A tryptophan on a helix was the landmark of this site on the alphaproteobacterial protein YffB. The same helix carried lysines, a serine, an aspartate, an alanine and a histidine, then gave way to a loop beginning with a glutamate. The binder was an antibody Fv, made of a heavy and a light variable domain.

Target sequence: MVTLYGIKNCDTMKKAWSWLDAHEISYTFHDYRVSGIDKPKLEAWCRELGWEKVLNKGSTTFRELPEADRQGLDEKKAIALMLAQPTMIKRPVLDLGDRRILAFKPDVYAAAFSRAR

Starting binder: VH: QVQLVQSGAEVKKPGSSVKVSCKASGYDFDLPVLHWVRQAPGQGLEWMGIILVIIDEIYYNQRFKGRVTITADESTSTAYMELSSLRSEDTAVYYCARHENGKTYIEYWGQGTLVTVSS VL: DIVMTQTPLSLSVTPGQPASISCRSSQSLVNVLGETLLHWYLQKPGQSPQLLIYKVSNRFSGVPDRFSGSGSGTDFTLKISRVEAEDVGVYYCMQVLDFPRTFGQGTKLEIK

In silico complex, binder last:
Amino acid sequence: MVTLYGIKNCDTMKKAWSWLDAHEISYTFHDYRVSGIDKPKLEAWCRELGWEKVLNKGSTTFRELPEADRQGLDEKKAIALMLAQPTMIKRPVLDLGDRRILAFKPDVYAAAFSRAR
Amino acid sequence: QVQLVQSGAEVKKPGSSVKVSCKASGYDFDLPVLHWVRQAPGQGLEWMGIILVIIDEIYYNQRFKGRVTITADESTSTAYMELSSLRSEDTAVYYCARHENGKTYIEYWGQGTLVTVSS
Amino acid sequence: DIVMTQTPLSLSVTPGQPASISCRSSQSLVNVLGETLLHWYLQKPGQSPQLLIYKVSNRFSGVPDRFSGSGSGTDFTLKISRVEAEDVGVYYCMQVLDFPRTFGQGTKLEIK
Repeated sequence: MVTLYGIKNCDTMKKAWSWLDAHEISYTFHDYRVSGIDKPKLEAWCRELGWEKVLNKGSTTFRELPEADRQGLDEKKAIALMLAQPTMIKRPVLDLGDRRILAFKPDVYAAAFSRAR
Repeated sequence: QVQLVQSGAEVKKPGSSVKVSCKASGYDFDLPVLHWVRQAPGQGLEWMGIILVIIDEIYYNQRFKGRVTITADESTSTAYMELSSLRSEDTAVYYCARHENGKTYIEYWGQGTLVTVSS
Repeated sequence: DIVMTQTPLSLSVTPGQPASISCRSSQSLVNVLGETLLHWYLQKPGQSPQLLIYKVSNRFSGVPDRFSGSGSGTDFTLKISRVEAEDVGVYYCMQVLDFPRTFGQGTKLEIK
């Protein structure tokens, strides 16, 4: 059971799709802009990966926040920001059920689906 | 709906090259993944290669020993397959084919391009 | 390369009778997700190939329910419960587990 999280009209998402399609990996797509993200799931991601890796500080959405909102970041504040505006969540997120992979790299995806590891 | 329209039939001499085009139409996003498959007269299907256009990754069937070059032009939604050093056994119908976005199987095929290599 | 072997290579069937086509792979087609990456295509006379069955047993949209697929690991079967005139053509199995992608030799189905 594989879920790909992100935003539909994004070049890095298209790269991830193309790789998954070409390698015949079945997945469902979860669009942050259509379905948002539930708080328990985002909390679990932050515990697993660290909120600093899950929050996309490079996003336009994050950079356009008031300075007060960008200061004093911790896990609780980062989660609140991402729930309010999911475009601040890293994309893609590949959910393998037992773990998540942030960002797309062909070699990382290849290793994730290799049986002979 | 997606349509794949290929260039017309060609007659070539041994030792020359052929370049077959495949234009995608009927959708409003990039050409993401494209296969090339050929079929010699009276023979079965033979997979030649795949291009992942957006990440510029290409996998070739090594039986063609570097004679095949697959490229794409995103601005025109057109992919190309070039086969060099043609031999008589390269006489075949050449197909392009693709996945629907988010699907794991080929469901769209071009009409095929007959390439005849005659000595 | 994964070798795909089809039997029979040719099949002549009376209309209304069943048909069965076997496909065997040189290695397991099961991926790390437990999916079996074997597809069936039909090429009708003068046409491009068309998808019939994906991942062993899933009928593609618009494919009649008289077509069914089964199998596991390395041994696969396509069955047509009642052959009709429109079913003539060449049937191919295709593995998509590994590169290069490979097809079986094809099975030509004819009406007698």

The structures were modelled, so every binding effect here is a prediction rather than a measurement. Binder residues are marked heavy or light and numbered sequentially along each chain. Each round tested a mutation against the parent sequence, the best design up to that point.

In round 1, swapping heavy Ile55 to Val gave a much weaker predicted binder. This CDR-H2 isoleucine had rested against target Lys15, Trp19 and Phe104, whereas the valine variant could not be placed reliably. Valine keeps the branching but is one carbon smaller, so the extra reach into this largely nonpolar patch probably mattered.

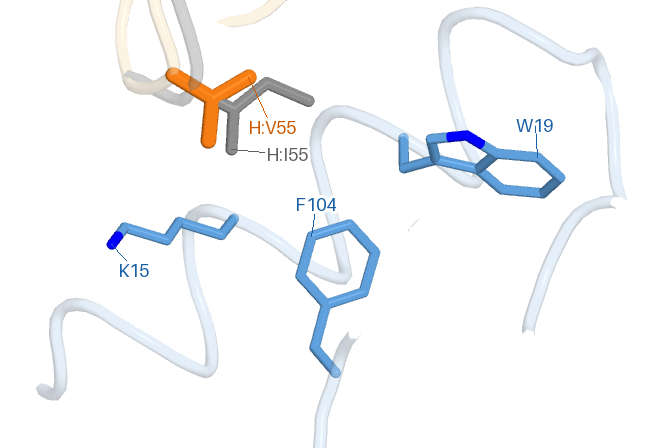
Heavy Ile55 to Val is overlaid on the parent pose, with the old side chain gray, the new one orange, and target Lys15, Trp19 and Phe104 blue. Each close-up shows one of several predicted models, with close polar atoms joined by dashes; a bond that most other predictions lack is treated as absent in the text.

Round 2 tried heavy Lys103 to Arg, which seemed neutral for predicted binding. Both side chains only grazed target Asp21 from CDR-H3, and both were positively charged. A hydrogen bond appeared elsewhere, between light His39 and target Glu24, without a clear benefit, and the lysine stayed.

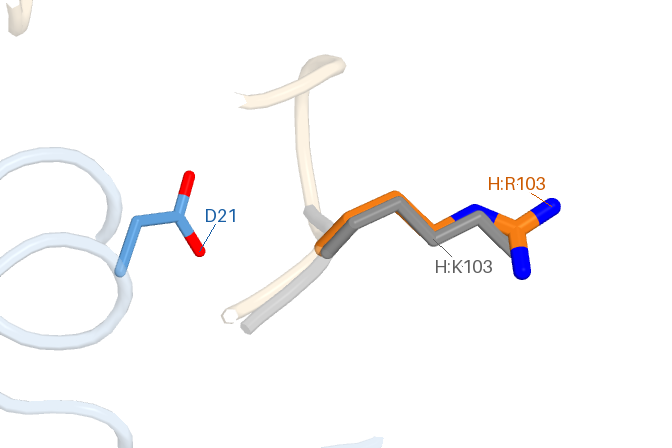
Heavy Lys103 to Arg is shown beside target Asp21.

For heavy Glu57 to Phe, in round 3, the computed consequence for complex formation was a large loss. The glutamate had made only glancing contact with target Trp19 and Pro106, yet the variant had no dependable binding pose. Such light contacts did not explain the result, although a bulky ring may have been hard to accommodate in CDR-H2.

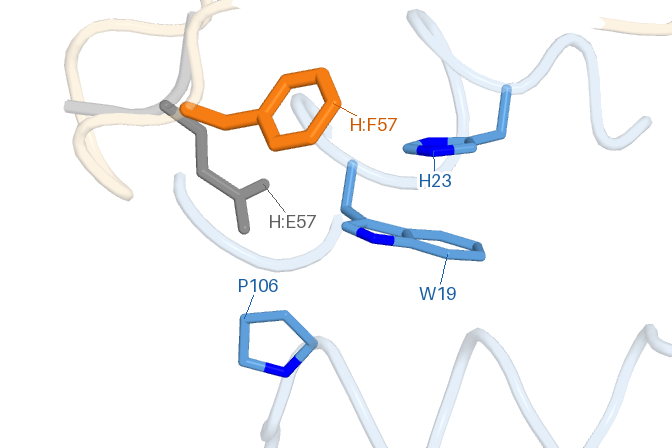
Heavy Glu57 to Phe is overlaid on the parent pose near target Trp19, His23 and Pro106.

Introducing heavy Tyr59 to Thr in round 4 left predicted affinity about the same. The tyrosine had leaned on target His23, while the shorter threonine made no lasting contact with the target. That ring contact therefore appeared dispensable, but with nothing gained, the parent sequence was retained.

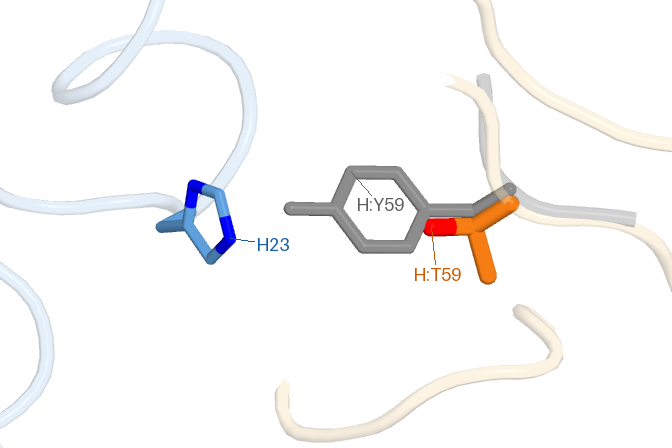
Heavy Tyr59 to Thr is shown with target His23.

With light Leu33 changed to Ile in round 5, the design was expected to bind much like the parent sequence. Leucine had nestled against target Val2, and isoleucine reached Phe113 as well. This nonpolar patch apparently accepted either isomer in CDR-L1, and the mutation was not kept.

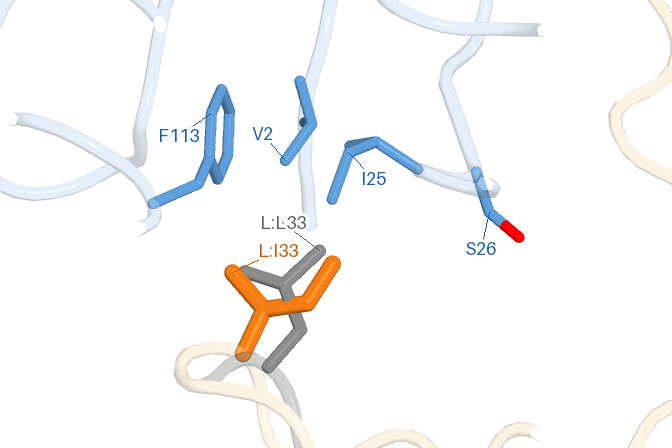
Light Leu33 to Ile is shown among target Val2, Ile25, Ser26 and Phe113.

Round 6 tested light Glu35 to Ser, which appeared to hurt modelled binding badly. The CDR-L1 glutamate had formed a hydrogen bond with target Ser26, and without it no convincing complex emerged. Serine can also form hydrogen bonds, but it is uncharged and was probably too short to span the same gap.

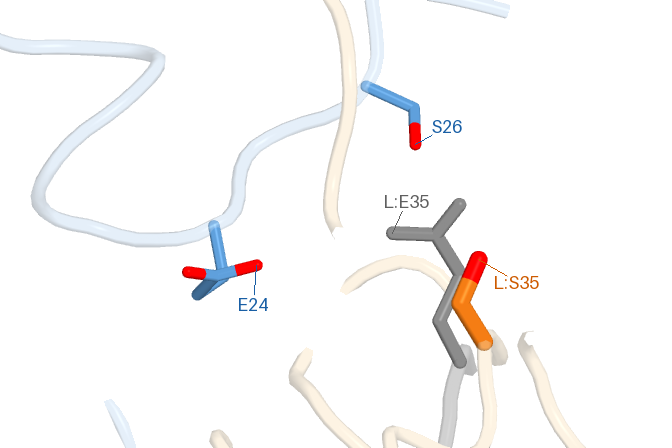
Light Glu35 to Ser is shown with target Glu24 and Ser26.

In round 7, heavy Asn101 to Asp made no real difference to predicted complex formation. The asparagine had just brushed target Asp21, and its replacement put a negative charge close to that carboxylate. Like charges repel, but solvent exposure or loop movement may have softened the cost. Asparagine remained in the parent sequence.

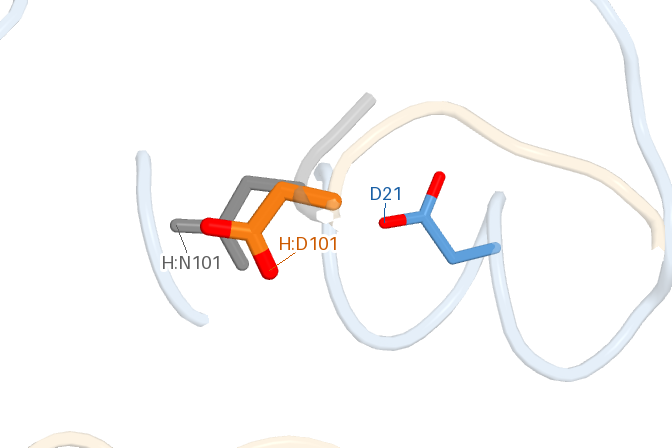
Heavy Asn101 to Asp is shown next to target Asp21.

Introducing light Asn31 to Lys in round 8 sharply decreased predicted affinity. The asparagine had lain at the fringe of target Glu24 and Arg115, and the lysine variant found no reliable fit. The contacts alone did not account for this. A longer, positive side chain might have been repelled by the target arginine or disturbed the shape of CDR-L1.

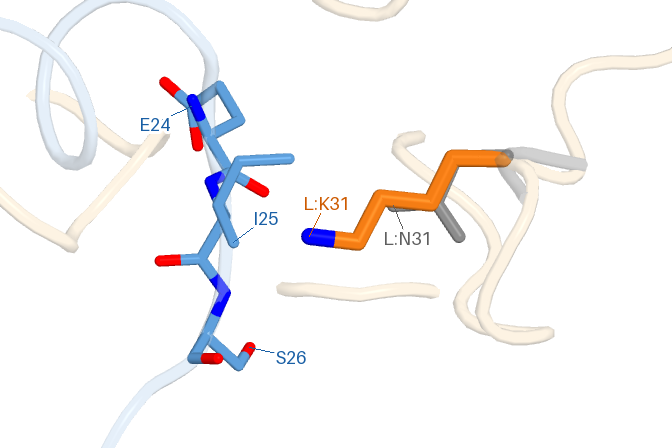
Light Asn31 to Lys is overlaid on the parent pose near target Glu24, Ile25 and Ser26.

Swapping light Leu37 to Gly in round 9 produced a binder computed to be on a par with the parent sequence. Leucine had pressed against target Glu24, while glycine, lacking a side chain, kept no steady contact. A hydrocarbon beside a charged residue had presumably contributed little. The mutation was not carried forward.

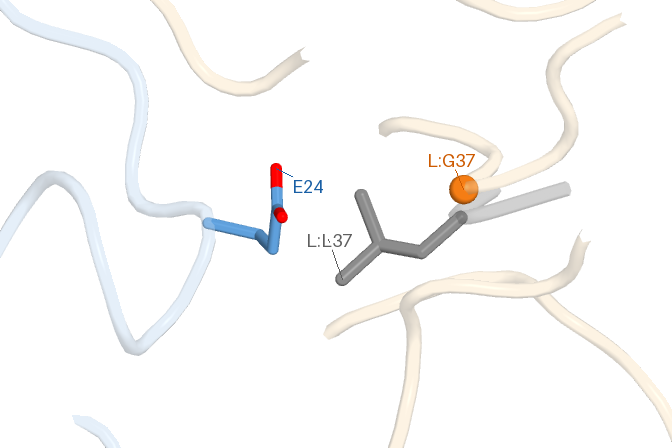
Light Leu37 to Gly is shown beside target Glu24.

Round 10 tried heavy Tyr105 to Arg, which seemed to help predicted binding greatly. The tyrosine had scarcely reached target Glu24, but arginine formed a salt bridge with it. Its long side chain ends in a positive guanidinium group, which complements a carboxylate in both charge and hydrogen-bond geometry.

Other CDR-H3 contacts shifted too. Heavy His99 now lay against target Glu24 and hydrogen-bonded to it, while heavy Thr104 lost its contact there. A backbone hydrogen bond to target Asp21 passed from heavy Gly102 to heavy Asn101. The gain likely reflected the salt bridge together with this rearrangement, and heavy Arg105 entered the parent sequence.

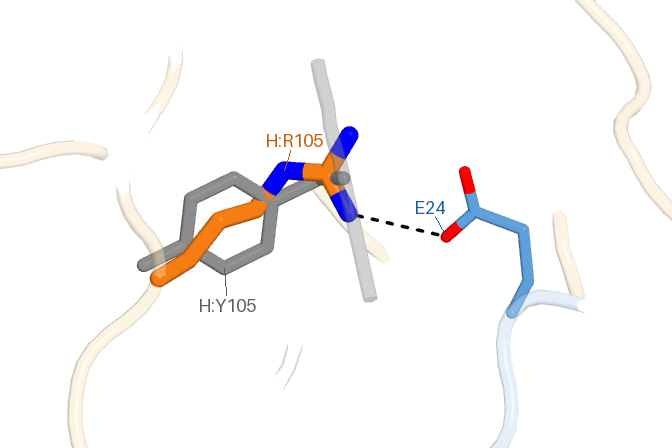
Heavy Tyr105 to Arg is shown with target Glu24, the old binder overlaid on the new pose.

For light Phe99 to Gln, in round 11, the predicted effect on complex formation was a steep loss. The CDR-L3 phenylalanine had sat against target His23, and the glutamine variant could not be positioned with confidence. A flexible polar amide was probably a poor substitute for a flat ring. Heavy Tyr59 had touched the same histidine yet proved replaceable, so contacts with one target residue need not be equally valuable.

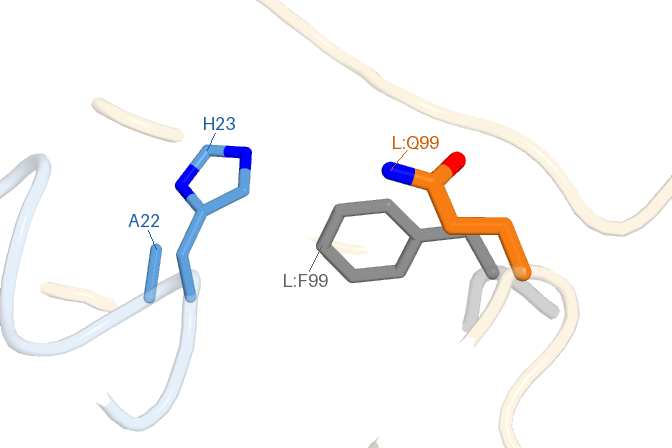
Light Phe99 to Gln is overlaid on the parent pose near target Ala22 and His23.

Introducing light Lys55 to Ser in round 12 greatly lowered computed affinity. The lysine had reached from CDR-L2 to hydrogen-bond with target Ser26, whereas the serine variant yielded no trustworthy pose. As at light position 35, a short hydroxyl did not replace a long charged side chain, suggesting that reach, charge or both were needed.

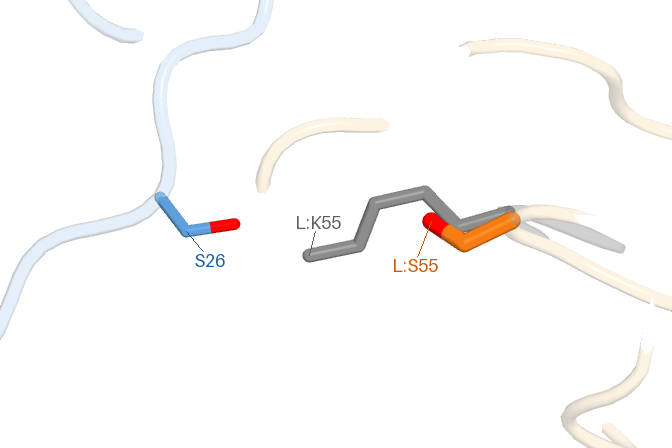
Light Lys55 to Ser is shown with target Ser26.

With light Leu37 changed to Asn in round 13, the design ended up a stronger predicted binder. In this parent sequence the leucine only skimmed target Glu24, and asparagine lightly touched both His23 and Glu24. The clearer changes lay nearby: light Glu35 gained a hydrogen bond to the backbone of target Ser26, and light Lys55 traded its bond to Ser26 for one to the backbone of target Glu24.

Since glycine had been neutral, albeit in an earlier parent sequence, removing leucine seemed an incomplete explanation. The small polar amide may have helped its neighbours settle against the target loop. Light Asn37 was carried forward alongside heavy Arg105.

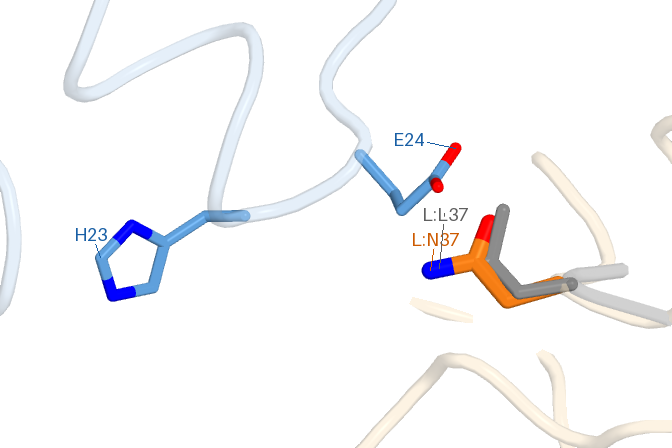
Light Leu37 to Asn is shown beside target His23 and Glu24.

Round 14 tested heavy Val33 to Ile, which appeared to hurt predicted binding. The CDR-H1 valine had fitted against target Ser18 and Ala22, and isoleucine extended to Asp21 as well. Heavy Tyr59 gained a hydrogen bond to target His23, and heavy Thr104 regained contact with target Glu24. However, heavy His99 lost its hydrogen bond to the target Asp21 backbone and both its bonding and packing with Glu24. The added bulk may have displaced interactions worth more than the new ones.

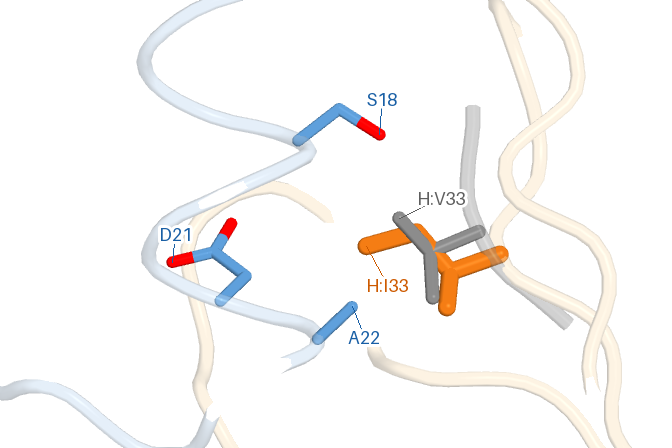
Heavy Val33 to Ile is shown with target Ser18, Asp21 and Ala22.

In round 15, heavy Asp30 to Glu brought no appreciable difference in modelled complex formation. Both acids formed a salt bridge with target Lys14, and the longer glutamate also lay along that lysine. Elsewhere, a hydrogen bond between the backbones of heavy Lys103 and target Tyr27 disappeared. Either length of acid seemed acceptable, and aspartate stayed.

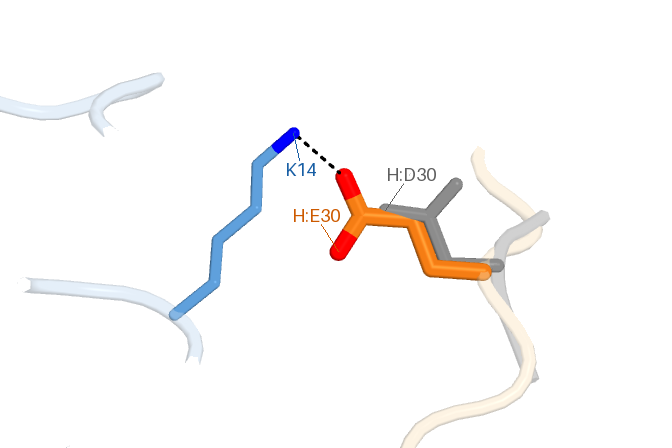
Heavy Asp30 to Glu is shown next to target Lys14.

Introducing light Ser28 to Phe in round 16 decreased predicted affinity. Both residues made only marginal contact with target Arg115, and heavy Ile54 gained a contact with target Asp11. Neither observation explained the decline, though a large nonpolar ring may have been ill suited to a spot offering so little burial.

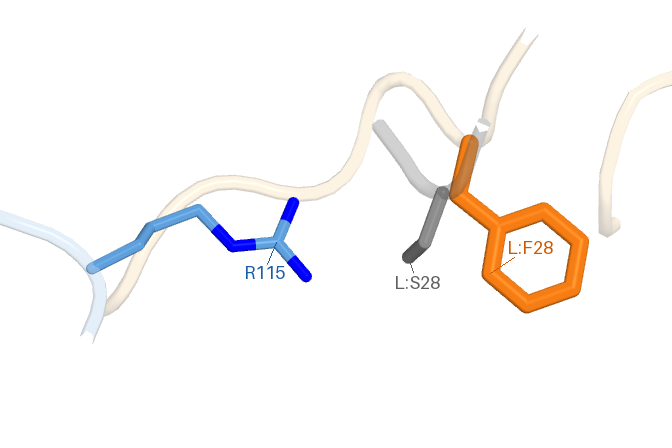
Light Ser28 to Phe is shown beside target Arg115.

Swapping heavy Pro32 to Leu in round 17 gave a design expected to bind about as well as the parent sequence. Proline had grazed target Ser18, while leucine held no consistent contact. Heavy Asp28 gained a salt bridge to target Lys14, and heavy Leu31 settled against the same lysine. Meanwhile, heavy Asp30 approached the like charge of target Asp11, and heavy His99 lost its hold on target Asp21 and Glu24. These changes plausibly cancelled, and proline was retained.

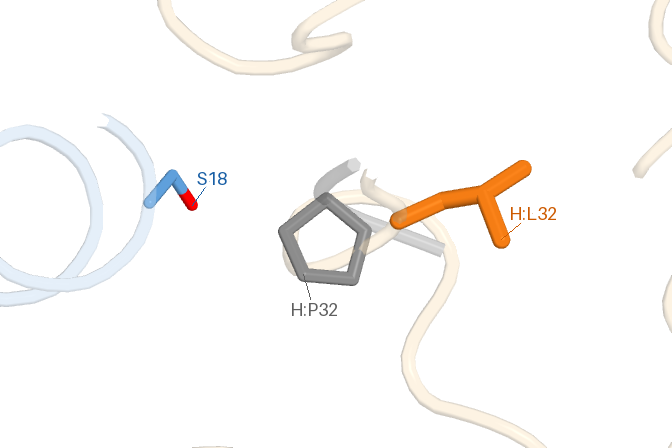
Heavy Pro32 to Leu is shown with target Ser18.

The best design overall combined heavy Tyr105 to Arg with light Leu37 to Asn. It was predicted to bind far better than the starting binder, with moderate confidence in its modelled interface.

Final binder: VH: QVQLVQSGAEVKKPGSSVKVSCKASGYDFDLPVLHWVRQAPGQGLEWMGIILVIIDEIYYNQRFKGRVTITADESTSTAYMELSSLRSEDTAVYYCARHENGKTRIEYWGQGTLVTVSS VL: DIVMTQTPLSLSVTPGQPASISCRSSQSLVNVLGETNLHWYLQKPGQSPQLLIYKVSNRFSGVPDRFSGSGSGTDFTLKISRVEAEDVGVYYCMQVLDFPRTFGQGTKLEIK

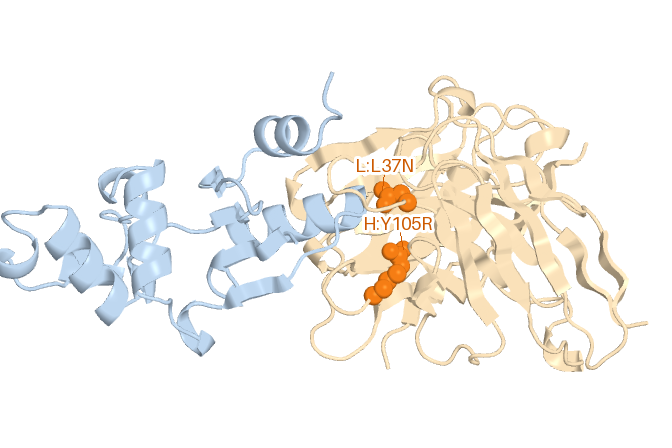
The whole final complex is shown with the target pale blue, the binder pale orange, and the mutated side chains, heavy Arg105 and light Asn37, as orange spheres.

Above all, the predictions favored charged and polar partners around target Glu24: arginine at heavy 105 for the salt bridge, hydrogen bonds from heavy His99 and light His39, and a small amide at light 37. Along the same target loop, they favored the long charged side chains of light Glu35 and Lys55. On the helix, they preferred closely fitted nonpolar residues, with isoleucine at heavy 55 against target Trp19, valine at heavy 33 against target Ser18 and Ala22, and phenylalanine at light 99 against target His23. Either acid served at heavy 30, opposite target Lys14.

The changes to avoid, by the same predictions, were shortening heavy 55, light 35 or light 55, replacing the ring at light 99 with a polar chain, and enlarging heavy 33. Phenylalanine at heavy 57 or light 28 and lysine at light 31 were also disfavored, even though the original residues had hardly touched the target.